A histidine in a short loop between two strands, flanked by a glycine and an arginine, is the landmark of this site on a BrnT family toxin. Beside it lies a sheet bearing hydrophobic side chains, bordered by helices rich in lysine and glutamate. The binder is an antibody Fv.

The target sequence: MIKLIIKRIIWLEEFIEKIYLKHNVKQKEVYEILFGNTLYRFVEKGHRKNENIFVGLGKTPNERYLIVFFVYKKDGSVLVISARDMTKKEKKHYDNEK

The starting design: VH: EVQLVESGGGLVQPGGSLRLSCAASGFNIDDHSMHWVRQAPGKGLEWVASIQVKWGETSYADSVKGRFTISADTSKNTAYLQMNSLRAEDTAVYYCARSWFDYDRLDDPSFSLAYWGQGTLVTVSS VL: DIQMTQSPSSLSASVGDRVTITCRASQSIDDGVAWYQQKPGKAPKLLIYSNDYLQSGVPSRFSGSRSGTDFTLTISSLQPEDFATYYCQQAYSFFTPPTFGQGTKVEIK

Predicted structure:
């Protein structure tokens, strides 16, 4: 079980707009996932030193199932790549791991 | 330069066993997911198994579940496919592949298989 | 459990023709598709990922598009080196296994 210390979230403005327009996910909901009771999984090493790609799976207080893709940096900073509703298979994995 | 080299294919009788190897270079397999994809003669591509090497998380196609085991040895930078209880329908060229995700292009996360070996032939025949 | 159905299963075309291959998902997919080219005796080669992004080194005559659950690979002007078998694949994310279409063989007339 992975535990990450997330010190801050770095947002690129275009990611905020894309995630909202394309997936109807608000920044608030991403914070609810990343600072909630979240299942983290390592995906792969990033392109740059001290960057790793993770996913965070969780539910918002309003029972919305979200998956957040992000770059985790050594200093505890997170760059959000994308966020969307979980697929059926992702929900199955999340429910089995809780 | 990323390279994947499969080995261990050959002729084996039904019910037999065979272990395939995928030697990787140009990257550390501990940092990625590795996949086996097979192709029966004259047929299409079929995903077989995957491993996320760092955590040892594995998944299998229903057609091989319980008979095949994917594994990795990070000290040799090599992934393996142990194939037991082989059947004639397992006859195929077996490719290993590495997943790839272009997070710099700012699209939704979308993994594909950008790196492939040249394959190793497994023939299951009496 | 998503099925990827390609059409046509084979086609013949002349050099210079516009060729279109369609892949239909059995239900809506969020991650899009990837397209691969495979020549006899060779490993598959990634052409297009995330519906319409060209992999490095792939000629611009290849393009991809999406309409609902229909995904399309287009070769704008077919060249002799393009005769091959083409596969779509459900692009995947976190714990979703890759799923391939059955393939489309393109032959030069």

All structures and binding changes here come from computation, not experiment. Binder residues carry H: for the heavy chain or L: for the light, and residues without a prefix are the target's. Numbering runs sequentially along each chain, not by an antibody scheme.

## Variant 1: Across CDR-H2 and CDR-H3

The replacements are H:glutamine 52 to tryptophan, H:glutamate 57 to aspartate, H:aspartate 104 to alanine and H:phenylalanine 111 to valine. The original residues respectively hydrogen-bond to the Val43 backbone, pair with Arg41, engage His47 and Arg48, and rest against Val43.

Predicted affinity falls. H:Asp57 keeps the salt bridge, but H:Trp52 only grazes Phe42, and the alanine and valine find no lasting partner. Any of these losses could be responsible.

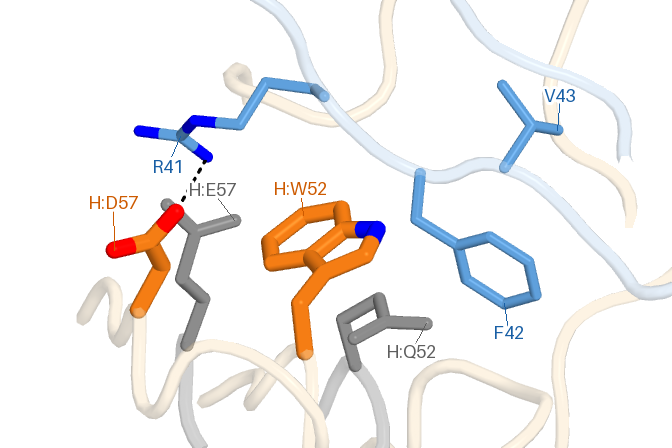
H:Glu57 to aspartate and H:Gln52 to tryptophan near Arg41, Phe42 and Val43, with old side chains gray, new ones orange and target residues blue. Here and below, any dashes link polar atoms that lie close in one sampled model; only those that persist from model to model count as bonds in the text.

## Variant 2: Beside Lys45

In CDR-H1, H:aspartate 31 to asparagine alters a residue that lies against Lys45 and shares a backbone hydrogen bond with it.

Predicted binding is about the same, so the starting design stays. Asparagine preserves both interactions, suggesting that the negative charge matters little here.

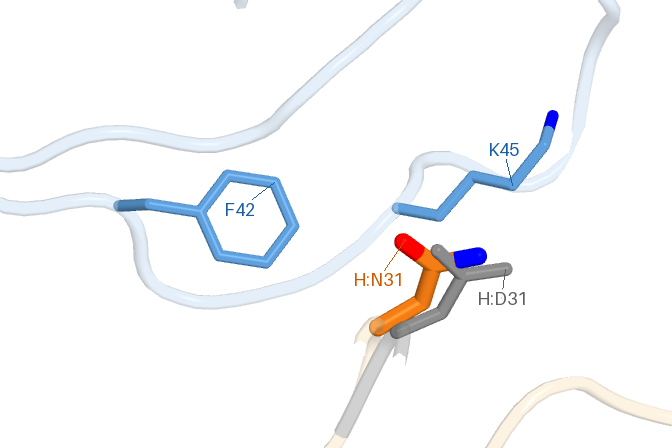
H:Asp31 to asparagine, with Phe42 and Lys45.

## Variant 3: Two acidic positions

H:glutamate 57 to aspartate shortens the partner of Arg41. H:aspartate 108 to phenylalanine removes a carboxylate that pairs with Lys22 and hydrogen-bonds to His23 and Ser82.

The model finds no appreciable change in affinity. The Arg41 bridge survives, and the new ring settles against Ile67, Phe69 and Ser82 through Arg84. Hydrophobic burial may offset the lost polar bonds.

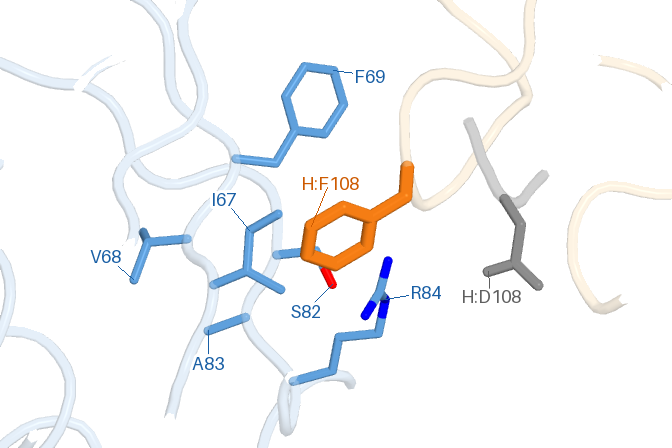
H:Asp108 to phenylalanine near Ile67, Phe69, Ser82 and Arg84, with the old binder laid onto the new pose.

## Variant 4: Facing Lys22

H:aspartate 108 to glutamate lengthens that same partner of Lys22, His23 and Ser82.

Predicted affinity holds level. Glutamate reproduces the salt bridge and hydrogen bonds, so the site apparently has room for either acid.

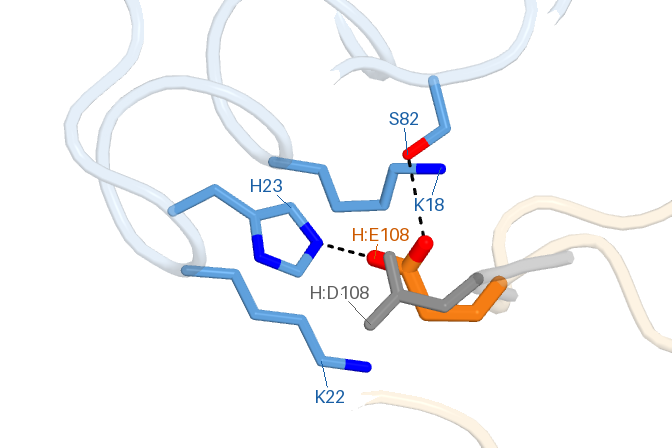
H:Asp108 to glutamate, with Lys18, Lys22, His23 and Ser82.

## Variant 5: Against the helix

H:leucine 106 to tyrosine changes a CDR-H3 residue that leans on Glu14 and Phe15 and bonds through its backbone to Lys18.

This is expected neither to help nor to hurt. Tyrosine makes only glancing contact, but neighbouring H:Arg105 now meets Phe15, perhaps compensating.

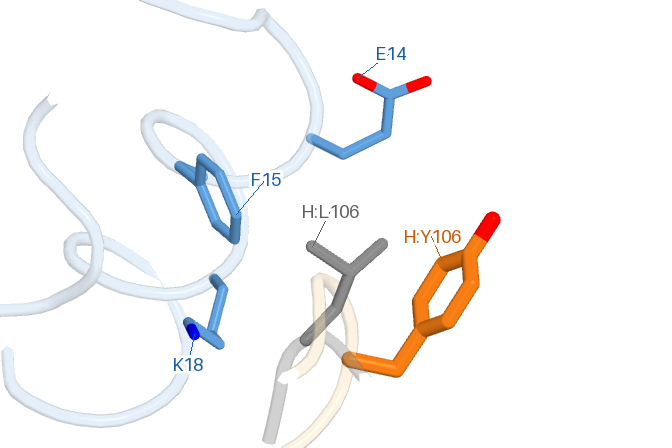
H:Leu106 to tyrosine, with Glu14, Phe15 and Lys18.

## Variant 6: Both chains together

The heavy chain takes H:histidine 32 to tyrosine, H:lysine 54 to arginine and H:phenylalanine 101 to valine, at positions that brush Glu44, contact Phe42 and contact Ile53, respectively. L:phenylalanine 95 to proline removes a ring lying against Arg41 and His93.

The variant is predicted to bind more tightly and becomes the best design so far. H:Tyr32 and H:Val101 close around Glu44, which gains a hydrogen bond from H:Ser99, and the valine's backbone bonds to Glu44 and His47. H:Arg54 stays on Phe42, while L:Pro95 meets Lys89 and Glu90. A smaller residue at H:101 may let the loop approach more closely, though no replacement can be credited alone.

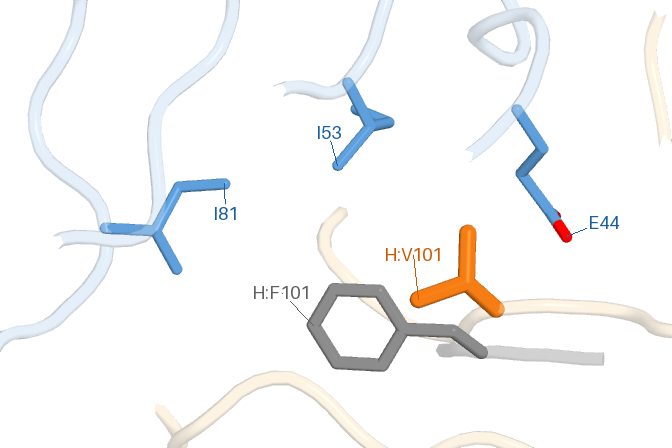
H:Phe101 to valine, with Glu44, Ile53 and Ile81.

## Variant 7: CDR-H1 and CDR-H3

H:aspartate 31 to serine shortens the residue against Lys45, and H:leucine 106 to aspartate puts a charge where leucine touches Glu14 and Phe15.

Together they are expected to hurt. Serine keeps the backbone bond but no longer nestles against Lys45. H:Asp106 touches Phe15 and bonds through its backbone to Lys18, but loses Glu14, possibly through charge repulsion.

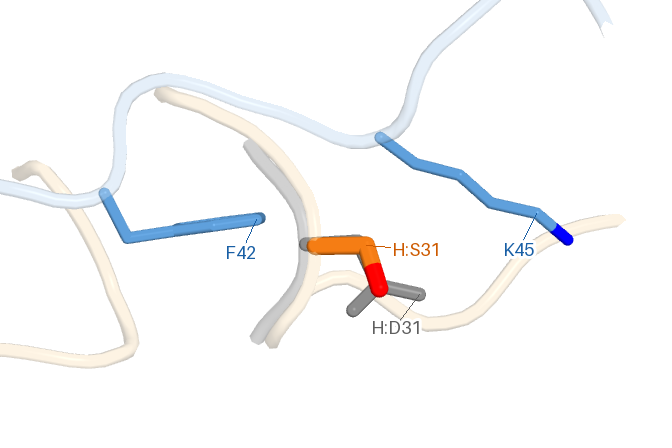
H:Asp31 to serine, with Phe42 and Lys45.

## Variant 8: Redistributing charge

H:glutamate 57 to leucine removes the partner of Arg41, and H:aspartate 108 to serine removes an acid now bridging Lys18 and Lys22. H:arginine 105 to aspartate and L:serine 93 to aspartate alter residues that skim Phe15 and the Arg84 and Glu90 region, respectively.

Predicted affinity drops sharply. H:Leu57 touches His93, H:Ser108 hardly reaches the lysines, and neither new aspartate gains a firm contact. Losing salt bridges with little in return is a plausible cause.

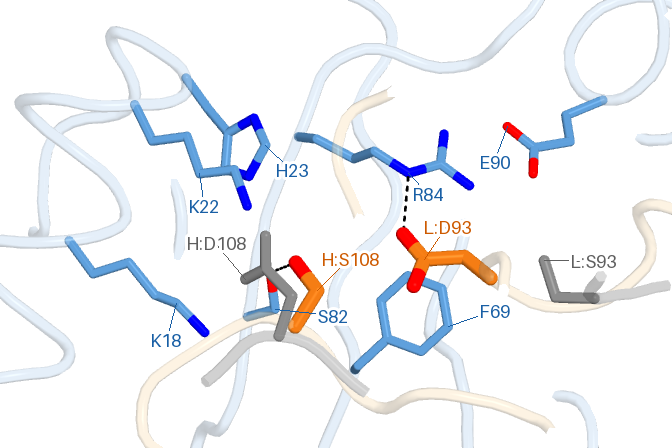
H:Asp108 to serine and L:Ser93 to aspartate, with Lys18, Lys22, His23, Ser82, Arg84 and Glu90.

## Variant 9: Beside the His47 loop

H:tyrosine 103 to lysine replaces a ring seated among Gly46, His47, Ile53, Val71 and Ile81, with hydrogen bonds to Glu51 and the His47 backbone.

The model makes this variant far less likely to bind. Lysine forms a salt bridge with Glu44 but loses Val71, Ile81 and the tyrosine's hydrogen bonds, and H:Trp100 and H:Val101 let go of His47. A new charge pair evidently cannot replace a ring that fills the pocket and probably steadies its neighbours.

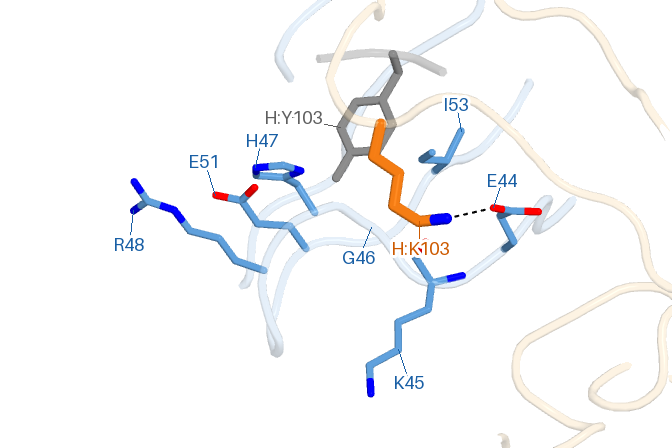
H:Tyr103 to lysine, with Glu44 through Arg48, Glu51 and Ile53.

## Variant 10: Neighbours in CDR-L3

L:serine 93 to aspartate accompanies L:phenylalanine 94 to tyrosine. In the best design so far, both old residues merely graze Glu90, and the serine also Arg84.

Predicted affinity rises, and both replacements are carried forward. L:Asp93 hydrogen-bonds to Thr87 and lies against Lys89. L:Tyr94 rests on Arg41, Val55 and Ile67, with a backbone bond to Glu90. The loop seems better seated as a whole. The same aspartate found no partner in variant 8, so its contacts appear to depend on context.

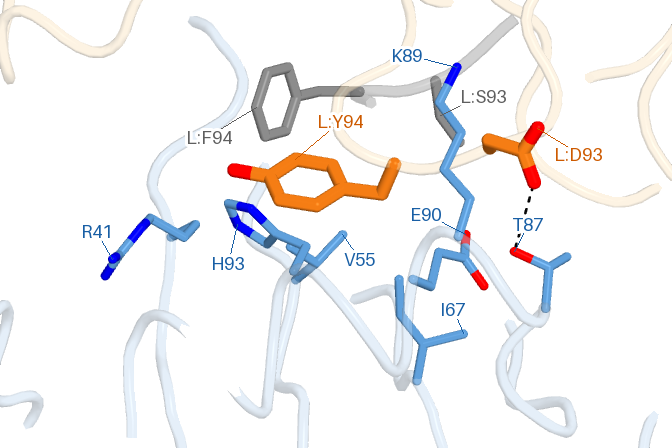
L:Phe94 to tyrosine and L:Ser93 to aspartate, with Arg41, Val55, Ile67, Thr87, Lys89 and Glu90.

## Variant 11: Around Glu44

H:tyrosine 32 to arginine, H:serine 99 to lysine and H:valine 101 to alanine all alter partners of Glu44. L:aspartate 93 to asparagine neutralizes the residue beside Thr87 and Lys89.

Binding becomes much less likely by the model, which cannot place the antibody reliably. New contacts therefore cannot be read, though long cations might crowd the snug arrangement around Glu44.

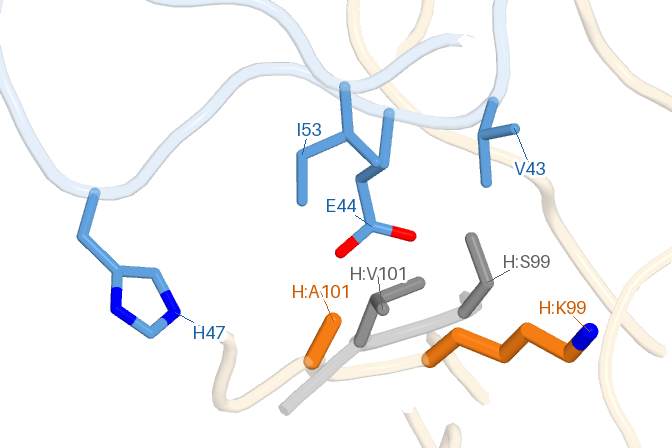
H:Val101 to alanine and H:Ser99 to lysine, with Val43, Glu44, His47 and Ile53.

## Variant 12: Four aspartates

H:aspartate 31 to arginine changes the contact with Lys45, and L:aspartate 93 to glycine removes the side chain on Thr87 and Lys89. H:aspartate 102 to glycine and L:aspartate 30 to threonine affect light contacts, the former with His47 and the latter with Lys22 and His23.

The variant is predicted to bind far more weakly. The antibody shifts, breaking the Arg41 salt bridge, and of the new residues only H:Arg31 even brushes the target. Repulsion from Lys45 and added glycine flexibility could both contribute.

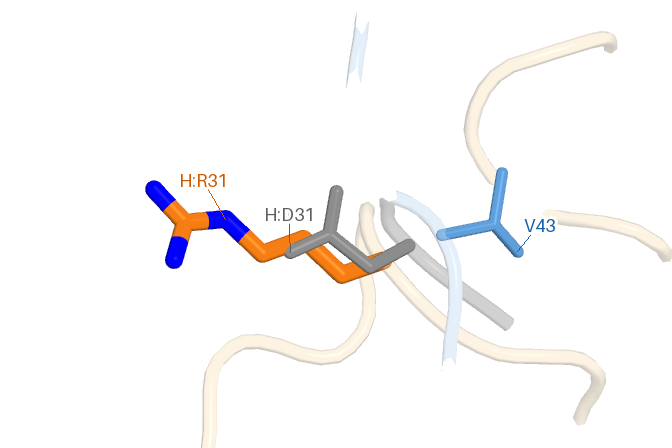
H:Asp31 to arginine near Val43, with the old binder laid onto the new pose.

## Variant 13: CDR-H3 and CDR-L3

H:valine 101 to leucine enlarges a partner of Glu44, His47 and Ile53, while H:aspartate 104 to tyrosine replaces the acid on His47 and Arg48. H:leucine 106 to isoleucine reshapes the contact with Glu14 and Phe15. L:tyrosine 92 to phenylalanine alters a residue that hydrogen-bonds to Arg84 and touches Thr87.

The set is expected to hurt greatly. Isoleucine preserves its contacts, but H:Leu101 loses the His47 bond, H:Tyr104 turns to Glu51, and L:Phe92 moves to Phe69. A loosened hold on the His47 loop is one likely contributor.

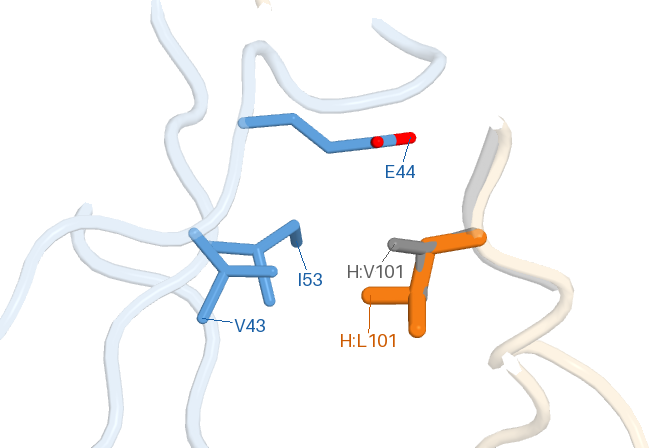
H:Val101 to leucine, with Val43, Glu44 and Ile53.

## Variant 14: Facing Arg48

H:aspartate 104 to arginine reverses the charge of the residue that hydrogen-bonds to His47 and pairs with Arg48.

Weaker binding is predicted. The arginine has no stable partner, as one might expect of a cation facing Arg48. This single replacement supports a role for the acid, whose loss may also have mattered in variants 1 and 13.

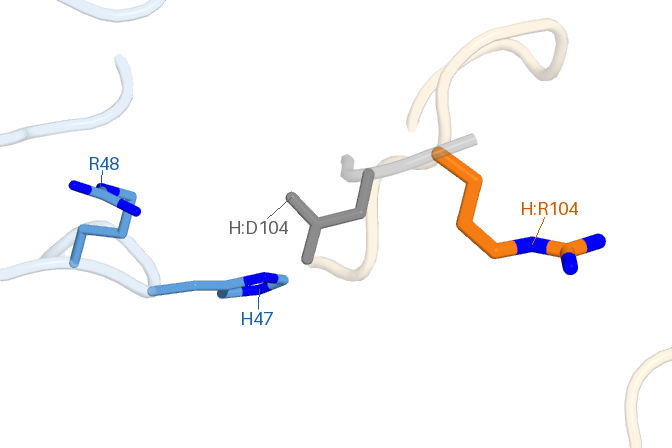
H:Asp104 to arginine, with His47 and Arg48.

## Variant 15: Two tyrosines

H:tyrosine 103 to lysine takes the ring from the pocket beside His47, and L:tyrosine 92 to phenylalanine alters the partner of Arg84 and Thr87.

Predicted affinity falls steeply. L:Phe92 stays on Arg84 and Thr87, whereas lysine again pairs with Glu44 while nearby bonds to Glu44 and His47 disappear. Given variant 9, the lysine is probably explanation enough.

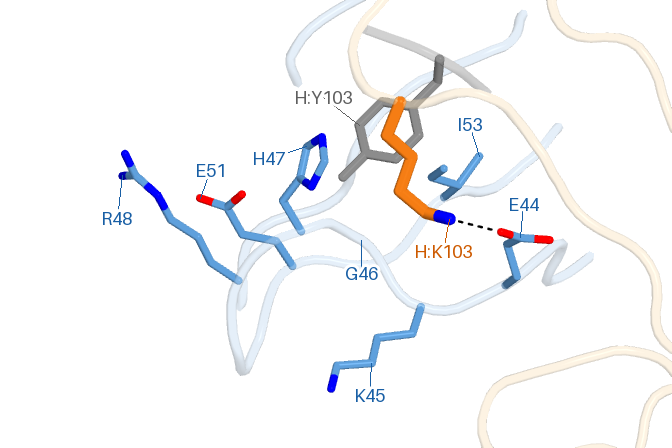
H:Tyr103 to lysine, with Glu44 through Arg48, Glu51 and Ile53.

## Variant 16: At the strand bearing Phe42

In CDR-H2, H:tryptophan 55 to asparagine replaces a large ring resting on Ile2 and Phe42.

The variant is predicted to bind more tightly and is now the best design so far. Asparagine gives up that packing and hydrogen-bonds to the Phe42 backbone. An exposed strand edge offers unpaired backbone groups, which may suit a small amide better than a bulky ring.

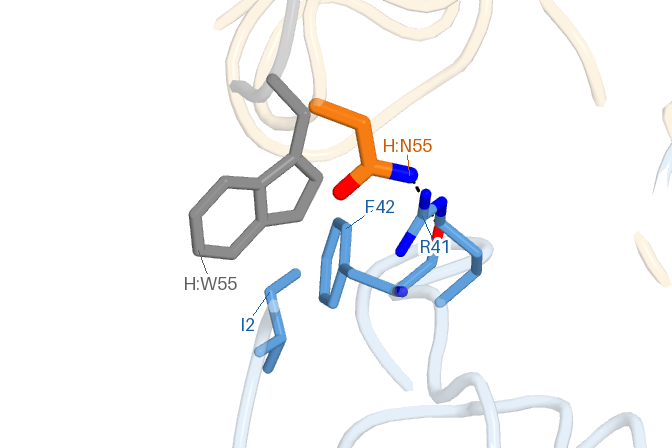
H:Trp55 to asparagine, with Ile2, Arg41 and Phe42.

## Variant 17: Near Phe15

H:arginine 105 to proline changes a CDR-H3 residue with only a faint touch on Phe15.

By the model, binding is far less likely. Proline does settle against Phe15, but H:Tyr103 loses Gly46 and its bond to the His47 backbone. Proline restricts backbone geometry and may distort the loop, so even a residue with little contact can matter.

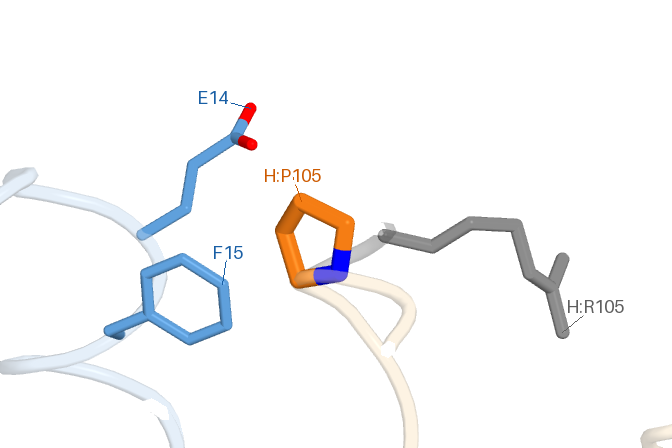
H:Arg105 to proline near Glu14 and Phe15, with the old binder laid onto the new pose.

## Variant 18: Along CDR-H3

H:arginine 105 to proline, near Phe15, is combined with H:phenylalanine 111 to tyrosine, which adds a hydroxyl to a ring lying on Val43 and Phe69.

Predicted binding is much weaker, and no trustworthy arrangement of the complex emerges. The proline could account for this alone, leaving the tyrosine's effect unknown.

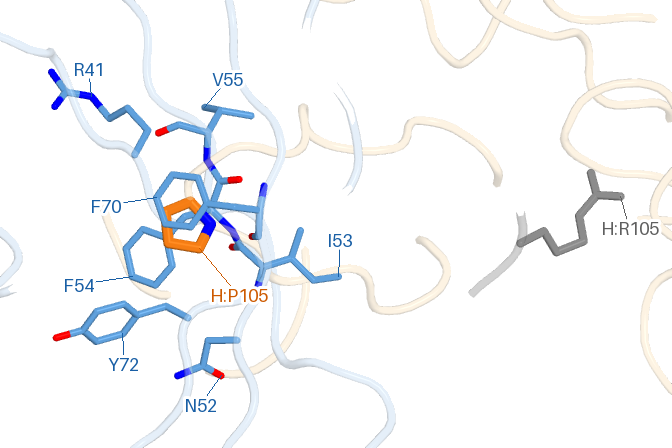
H:Arg105 to proline, with the variant laid onto the earlier design's pose and Arg41, Ile53, Val55 and Phe70 among the residues drawn.

## What the target asks of a binder

The overall best is variant 16, which includes the replacements from variants 6 and 10. It is predicted to bind far more tightly than the starting design, with a confidently modelled interface.

Its sequence: VH: EVQLVESGGGLVQPGGSLRLSCAASGFNIDDYSMHWVRQAPGKGLEWVASIQVRNGETSYADSVKGRFTISADTSKNTAYLQMNSLRAEDTAVYYCARSWVDYDRLDDPSFSLAYWGQGTLVTVSS VL: DIQMTQSPSSLSASVGDRVTITCRASQSIDDGVAWYQQKPGKAPKLLIYSNDYLQSGVPSRFSGSRSGTDFTLTISSLQPEDFATYYCQQAYDYPTPPTFGQGTKVEIK

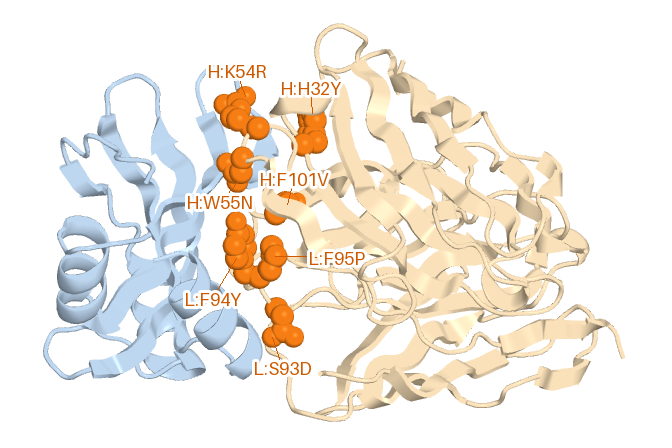
The whole final complex, with the target pale blue, the binder pale orange and side chains that differ from the start as orange spheres.

The predictions favor a binder built around the His47 loop, with tyrosine at H:103 filling the pocket of Ile53, Val71 and Ile81, and an acid at H:104 facing Arg48. Along the adjoining strand they favor asparagine at H:55 for the Phe42 backbone, with H:Gln52 bonding to the Val43 backbone and an acid at H:57 meeting Arg41.

Other preferences rest on grouped replacements. These are H:Tyr32 and a compact H:Val101 joining H:Ser99 around Glu44, and L:Asp93 and L:Tyr94 spanning Thr87 and the hydrophobic patch at Val55 and Ile67. There is some latitude for asparagine at H:31, tyrosine at H:106, and glutamate or phenylalanine at H:108.

The predictions argue against lysine at H:103, arginine at H:104, proline at H:105, and giving up several salt bridges without new contacts to replace them.